# A minibinder for a VapC family toxin

The target is a type II toxin-antitoxin system VapC family toxin from Bacteroidota.

Target sequence: MYLLDTHTLLWYLEENAQLSPKVKKLIEHRICFVHIASFWEIAIKVSIGKLALTYTIDQMIAQLRKEAITILPISEKAIEVVKTLPLHHRDPFDRLLIAEAITQNYILLSIDIQIDPYPVQRIW

Starting binder: MSARERLIEEMLAKYRILKRELRAKGKTAQEVVIRAYAILRKFAKKRGVSPDEAEIMFKEVLKKSRRLIAAGLEEPLSDDDDDDDQ

Modelled complex:
Amino acid sequence: MYLLDTHTLLWYLEENAQLSPKVKKLIEHRICFVHIASFWEIAIKVSIGKLALTYTIDQMIAQLRKEAITILPISEKAIEVVKTLPLHHRDPFDRLLIAEAITQNYILLSIDIQIDPYPVQRIW
Amino acid sequence: MSARERLIEEMLAKYRILKRELRAKGKTAQEVVIRAYAILRKFAKKRGVSPDEAEIMFKEVLKKSRRLIAAGLEEPLSDDDDDDDQ
């Protein structure tokens, strides 16, 4: 089972060519999740002018539901893991995604090689 | 209808029951997907389906379930899954 990071989510929804055909096929054919924290990160970036969207978060969620991609809540187990997570990665959103992937044994769909020091499988 | 399509329809029928039962027990959408897949993967294995193909077939089941919800023919996976348009 796979977990998209925030960049992978945005590139998938935008049909962006930076999303590799391999990752696109995994998202289309495999059991995939997106974390609620990715939407929180997106909302913050829009509010501070670092990201421009032509669609709403509700429209993003509706599209994910059409693709049968389930949105994960924040888990208490993942919060406990974040407390002790080594500081190879310092972004609080990415640290939570890494913690969720460790806790539930998800494979992260992410271009970010800084994930590789953690006990998580990454595919790109 | 092919044998593959028949198996997907059997898996869909089982998924719809499992979803209803797990939701009645207060399980989250994540828990429903994970637990239903664990059961249906074993069901598909008994029918000679590989683990890779079972996951692909289950994804097709999930998409079919979403289309039924959108058409008003099935209960949503969670309260947040309500669709107003199709």

All structures and changes in binding described here are computed by a model, not measured.

## The second helix at target Phe33

V33K makes predicted binding far weaker than for the starting design, our template until a mutant improves on it. Binder Val33, on the second helix, rests against target Phe33. Lysine gives up that contact and hydrogen-bonds to target Thr70, apparently a poor exchange for nonpolar packing against an aromatic ring.

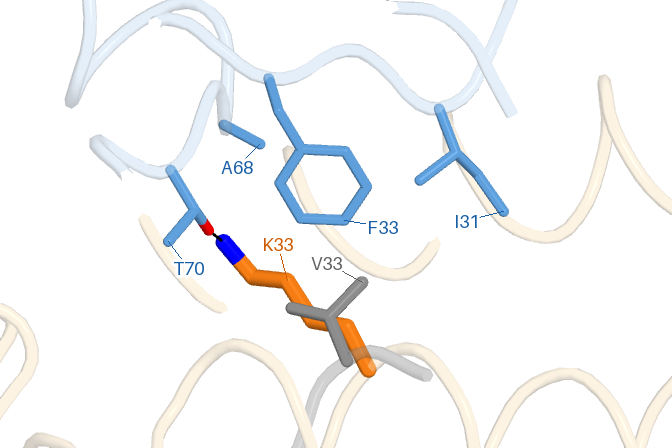
V33K, with the old side chain gray, the new one orange and target residues, including Phe33 and Thr70, blue. Only one of the repeated predictions is pictured each time, with dashes for its possible hydrogen bonds; only those that persist from model to model count as bonds in the text.

## Around target Met1, Arg30 and Ile31

D52W+E55M+F58V+L62M is far less likely to bind, by the model. In the template's third helix, Asp52 and Glu55 form salt bridges with target Arg30, while Phe58 and Leu62 meet target Ile31 and Ala68. Removing both acids may be costly, but the mutant cannot be placed reliably and no replacement can be singled out.

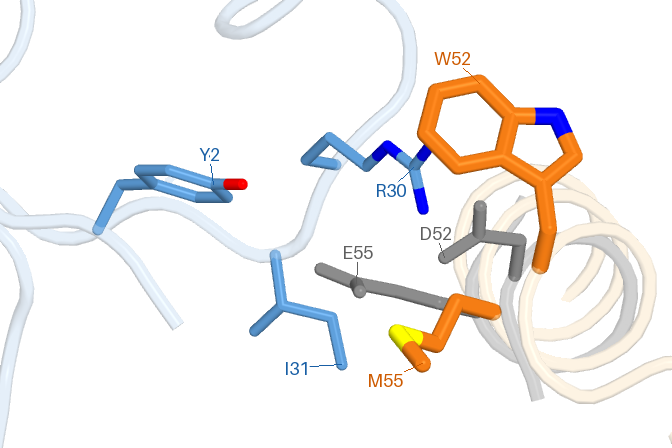
E55M and D52W, laid onto the template's pose near target Arg30 and Ile31.

With Y37Q, predicted binding is weaker. Binder Tyr37 spans target Met1 and Ile31, whereas glutamine reaches only Met1. The broad ring probably covers this nonpolar patch better than a slender polar side chain can.

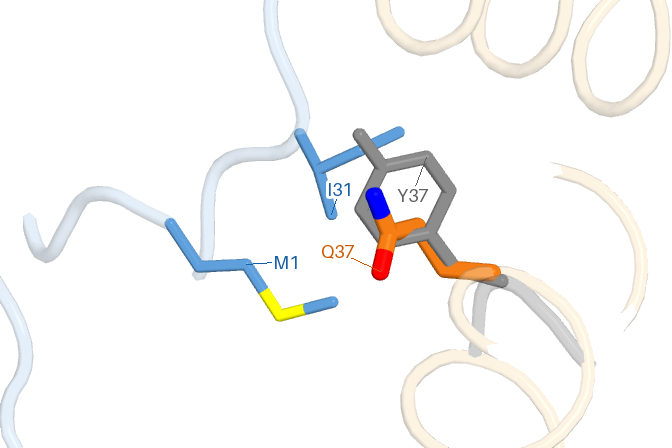
Y37Q beside target Met1 and Ile31.

E55S leaves predicted binding about the same, and the template stays. Besides its salt bridge, binder Glu55 lies against target Arg30 and Ile31 and hydrogen-bonds to the latter's backbone. Serine only grazes them, suggesting that even a well-connected residue can be dispensable.

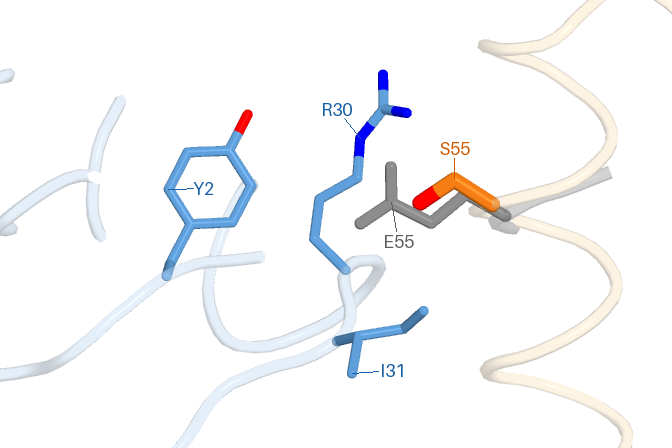
E55S near target Arg30 and Ile31.

The I34R mutant is about as likely to bind as the template, by the model, and is not kept. Arginine preserves binder Ile34's contact with target Met1 and adds a hydrogen bond to the backbone of target Gln104. That bond may merely repay the cost of taking water away from a charged group.

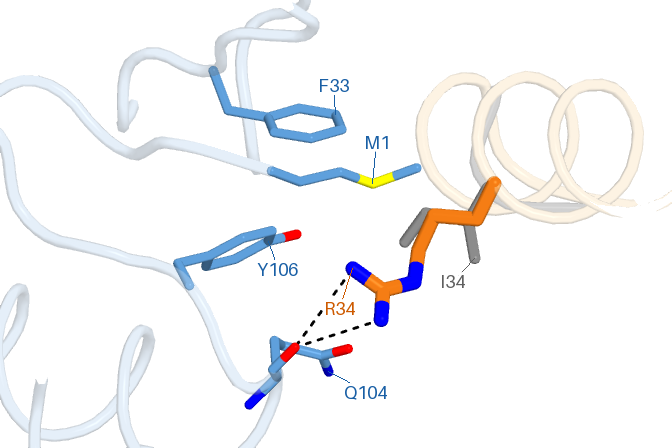
I34R with target Met1, Phe33, Gln104 and Tyr106.

Predicted binding is far weaker for E55L. No dependable structure shows what becomes of the contacts with target Arg30 and Ile31. Since serine is tolerated, loss of the charge alone cannot explain this; leucine's branched shape may fit poorly.

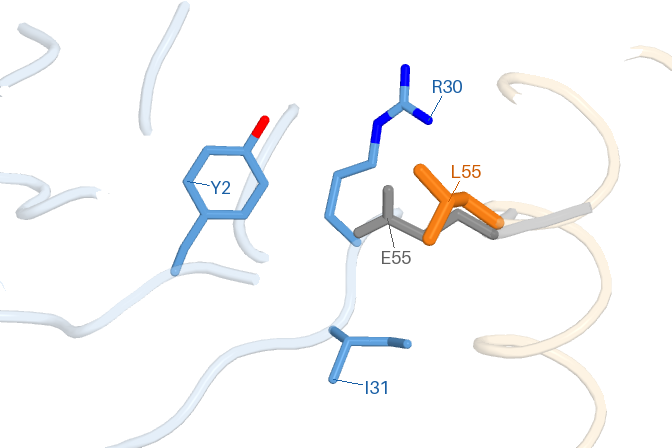
E55L near target Tyr2, Arg30 and Ile31.

## The third helix and the target's backbone

By the model, E55R+K59N+D80E+D81F is much less likely to bind, and its placement is uncertain. In the template, Lys59 hydrogen-bonds to the backbones of target Arg30, Glu67 and Ala68, while Asp80 and Asp81 in the binder's tail engage target Arg65. Asparagine may be too short to stand in for lysine, and the new arginine may repel target Arg30, but these effects cannot be separated.

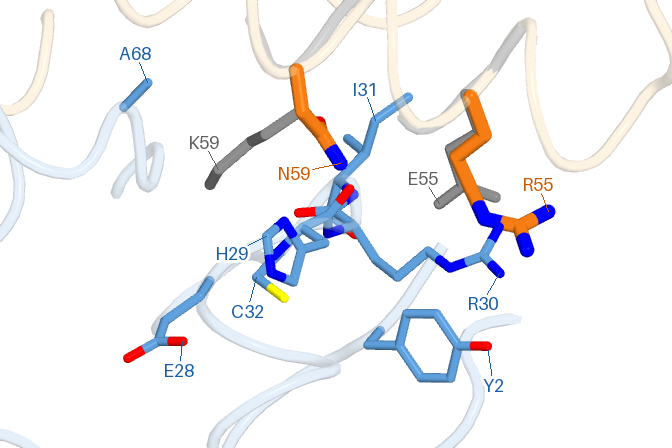
K59N and E55R, overlaid on the template's pose near target Arg30, Ile31 and Ala68.

I34V+F58I+K59E+R66Y also greatly weakens predicted binding, leaving no trustworthy pose. It shrinks the side chains that meet target Met1 and Ile31, and replaces binder Arg66, which hydrogen-bonds to the backbone of target Arg65. One plausible contributor is that glutamate, unlike binder Lys59, cannot donate hydrogen bonds to backbone carbonyls.

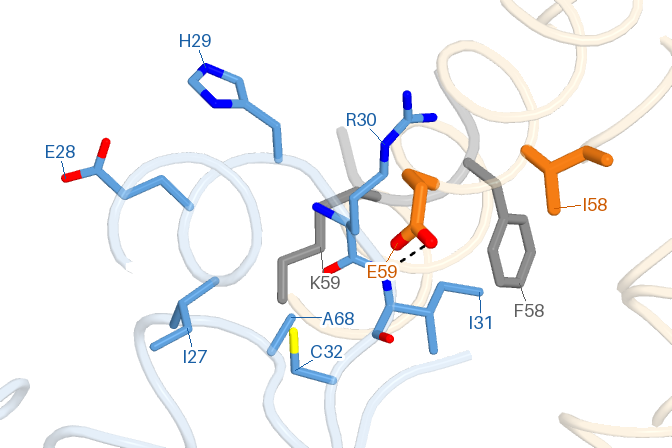
K59E and F58I near target Arg30, Ile31 and Ala68.

For V33I+E55M+K63M+R66E, predicted binding is essentially unchanged, so the template stands. Binder Ile33 touches target Thr70 as well as Phe33. Binder Met55, Met63 and Glu66 lose their predecessors' polar bonds but retain their packing. Those bonds may matter little, or gains such as relieving repulsion from target Arg65 may offset their loss.

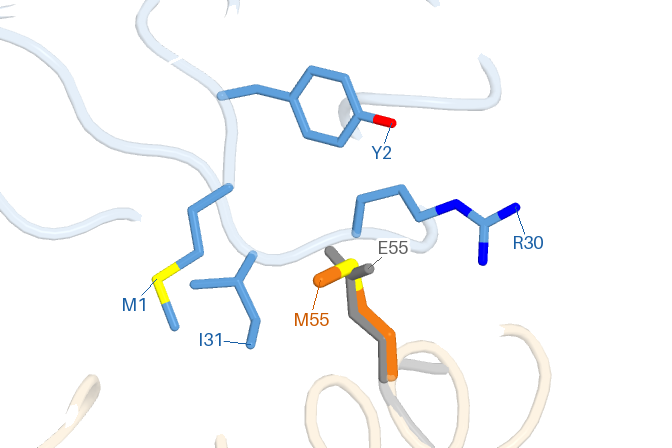
E55M beside target Arg30 and Ile31.

The model makes E55Y+F58I+K59S+R66W far less likely to bind and settles on no clear arrangement. Serine probably cannot span the target backbone groups that binder Lys59 reaches, and the new rings may crowd the interface. Every mutant lacking Lys59 has fared badly, though always with other replacements present.

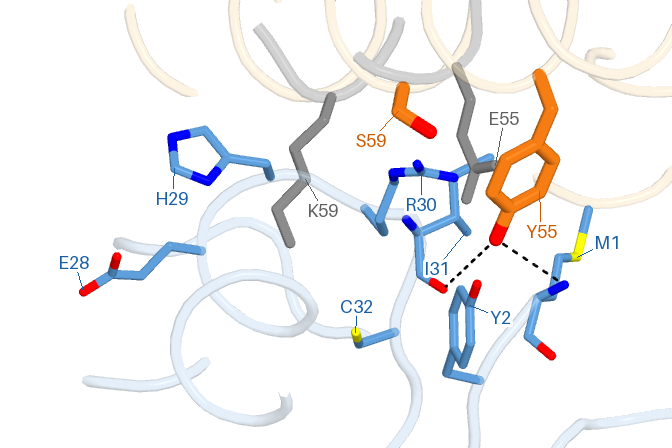
K59S and E55Y near target His29, Arg30 and Ile31.

K63L strengthens predicted binding and becomes the template. Binder Lys63 lies against target Glu67 and hydrogen-bonds to the backbone of target Glu28. Leucine loses that bond but nestles against both Glu67 and Ala68, while binder Lys59 loses its bond to target Ala68. Compact nonpolar packing seems to be worth more here than the lost hydrogen bonds.

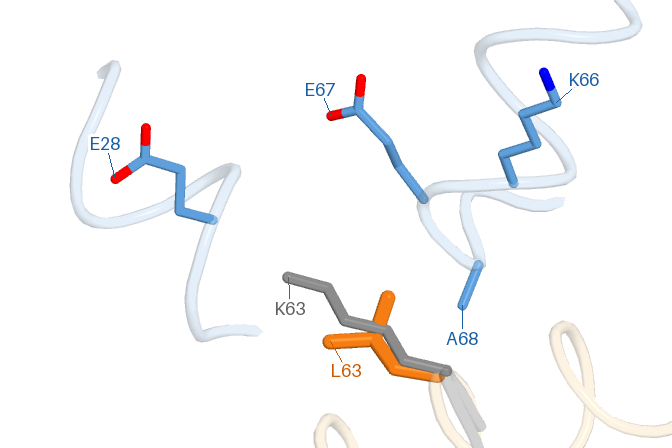
K63L among target Glu28, Glu67 and Ala68.

## The target's strands and the Arg30 loop

A29E+Q30H+I34V+L62Q is more likely to bind than the K63L template, by the model, and all four replacements are carried forward. Where binder Ala29 hardly reaches target Thr70, glutamate lies against it and forms a salt bridge with target Arg65, which loses its bridge to binder Asp81. Binder His30 keeps glutamine's contact with target Leu72 and hydrogen bond to Tyr106, and adds target Phe33 and Pro73.

Meanwhile, binder Val34 draws back from target Met1, and binder Gln62 meets target Ala68, which Leu62 only brushes in the K63L template. Binder Lys59 also regains its bond to that alanine. Fuller coverage of the target's strands may explain the gain, but no single replacement can be credited.

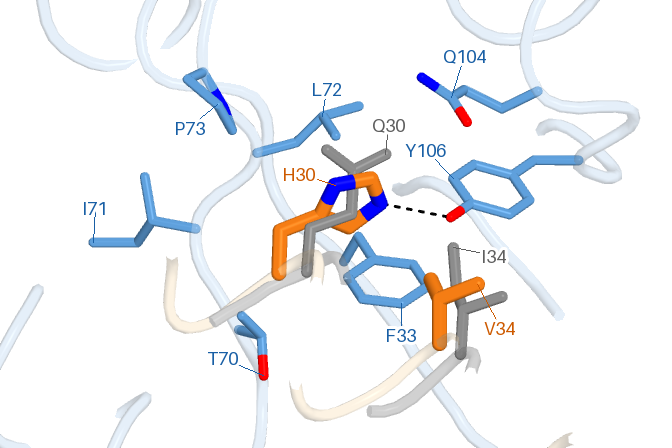
Q30H and I34V with target Phe33, Leu72, Pro73 and Tyr106.

Against this new template, V33I+D52E+I56D+F58M has far weaker predicted binding. Binder Ile33 keeps valine's contacts, but binder Glu52 and Met58 scarcely reach target Arg30 and Ile31, and binder Glu55 loses its polar bonds to both. Binder Asp56 trades packing for a salt bridge with Arg30, apparently too little to make up for the loosening around it.

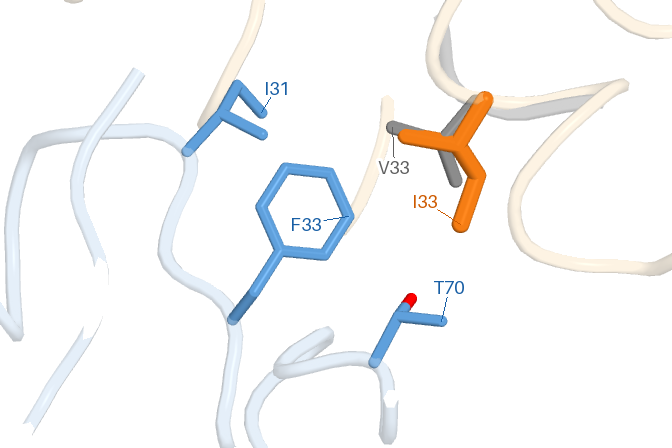
V33I near target Ile31, Phe33 and Thr70.

V33R leaves the design much less likely to bind, by the model. Like lysine earlier, arginine abandons target Phe33 for a hydrogen bond to target Thr70. Binder Glu29 also loses its salt bridge, and binder His30 its contact with target Pro73, suggesting that a long charged side chain here unsettles its neighbours.

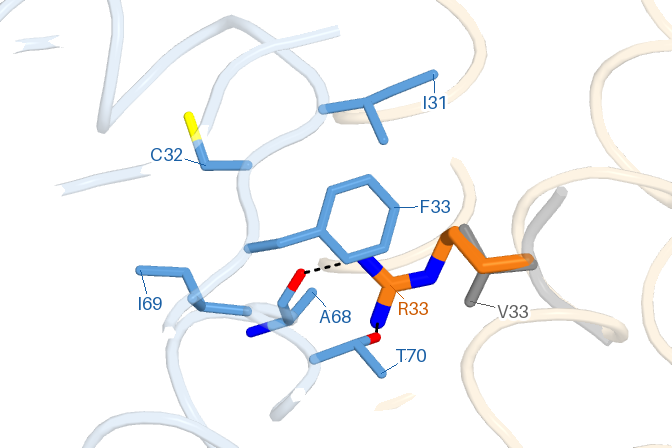
V33R beside target Phe33 and Thr70.

Predicted binding weakens with I56F. Binder Ile56 leans on target Arg30, and phenylalanine keeps that contact while adding target His29. The contacts do not explain the decline.

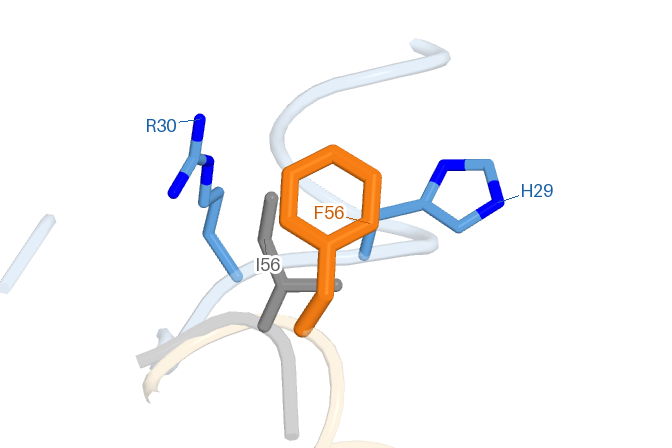
I56F with target His29 and Arg30.

## The binder's first helix

R23Y makes no appreciable difference to predicted binding and is not kept. Neither side chain holds a steady contact with the target. Binder Asp80 and Asp83 gain bonds to target Arg65, perhaps just reflecting a mobile tail.

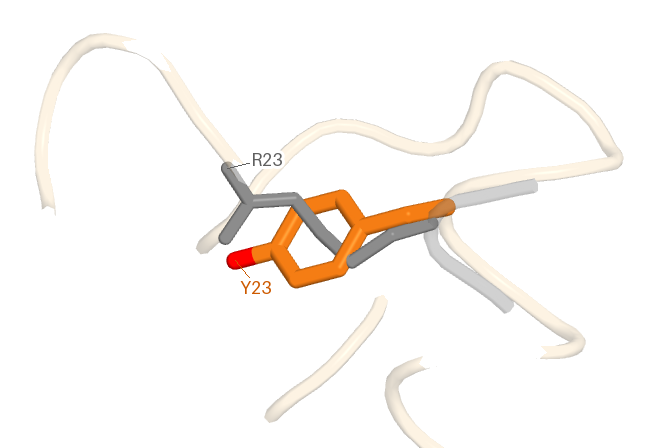
R23Y, with no target residue close enough to draw.

## The whole interface

The best design is A29E+Q30H+I34V+L62Q+K63L, with a confidently modelled interface and stronger predicted binding than the start.

Final binder: MSARERLIEEMLAKYRILKRELRAKGKTEHEVVVRAYAILRKFAKKRGVSPDEAEIMFKEVQLKSRRLIAAGLEEPLSDDDDDDDQ

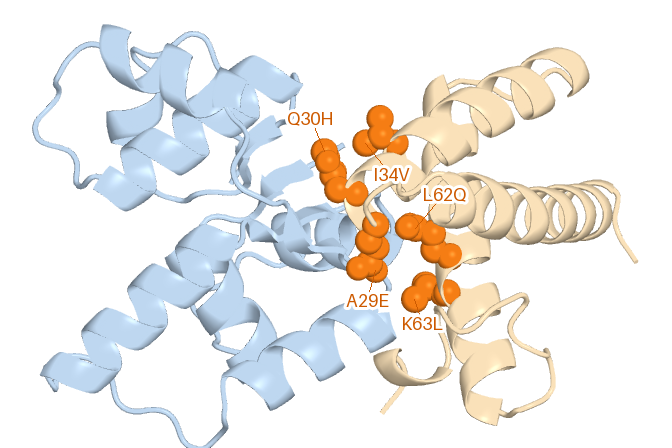
The final complex, with the target pale blue, the binder pale orange and the replaced side chains as orange spheres.

On the binder's second helix, the predictions favor a compact nonpolar residue at position 33 against target Phe33, and tyrosine at 37 across target Met1 and Ile31. Binder Glu29 and His30 extend this surface, although they are supported only as a set with Val34 and Gln62.

On the third helix, they favor leucine at 63 against target Glu67 and Ala68, and isoleucine over phenylalanine at 56. Combined mutants suggest, less firmly, keeping binder Asp52 for target Arg30, Phe58 for target Ile31, and Lys59 for the target's backbone. Binder position 55 accepts glutamate or serine.

The predictions argue against lysine or arginine at binder position 33, glutamine at 37 and leucine at 55. More broadly, they favor preserving well-fitted nonpolar packing over trading it for an extra hydrogen bond.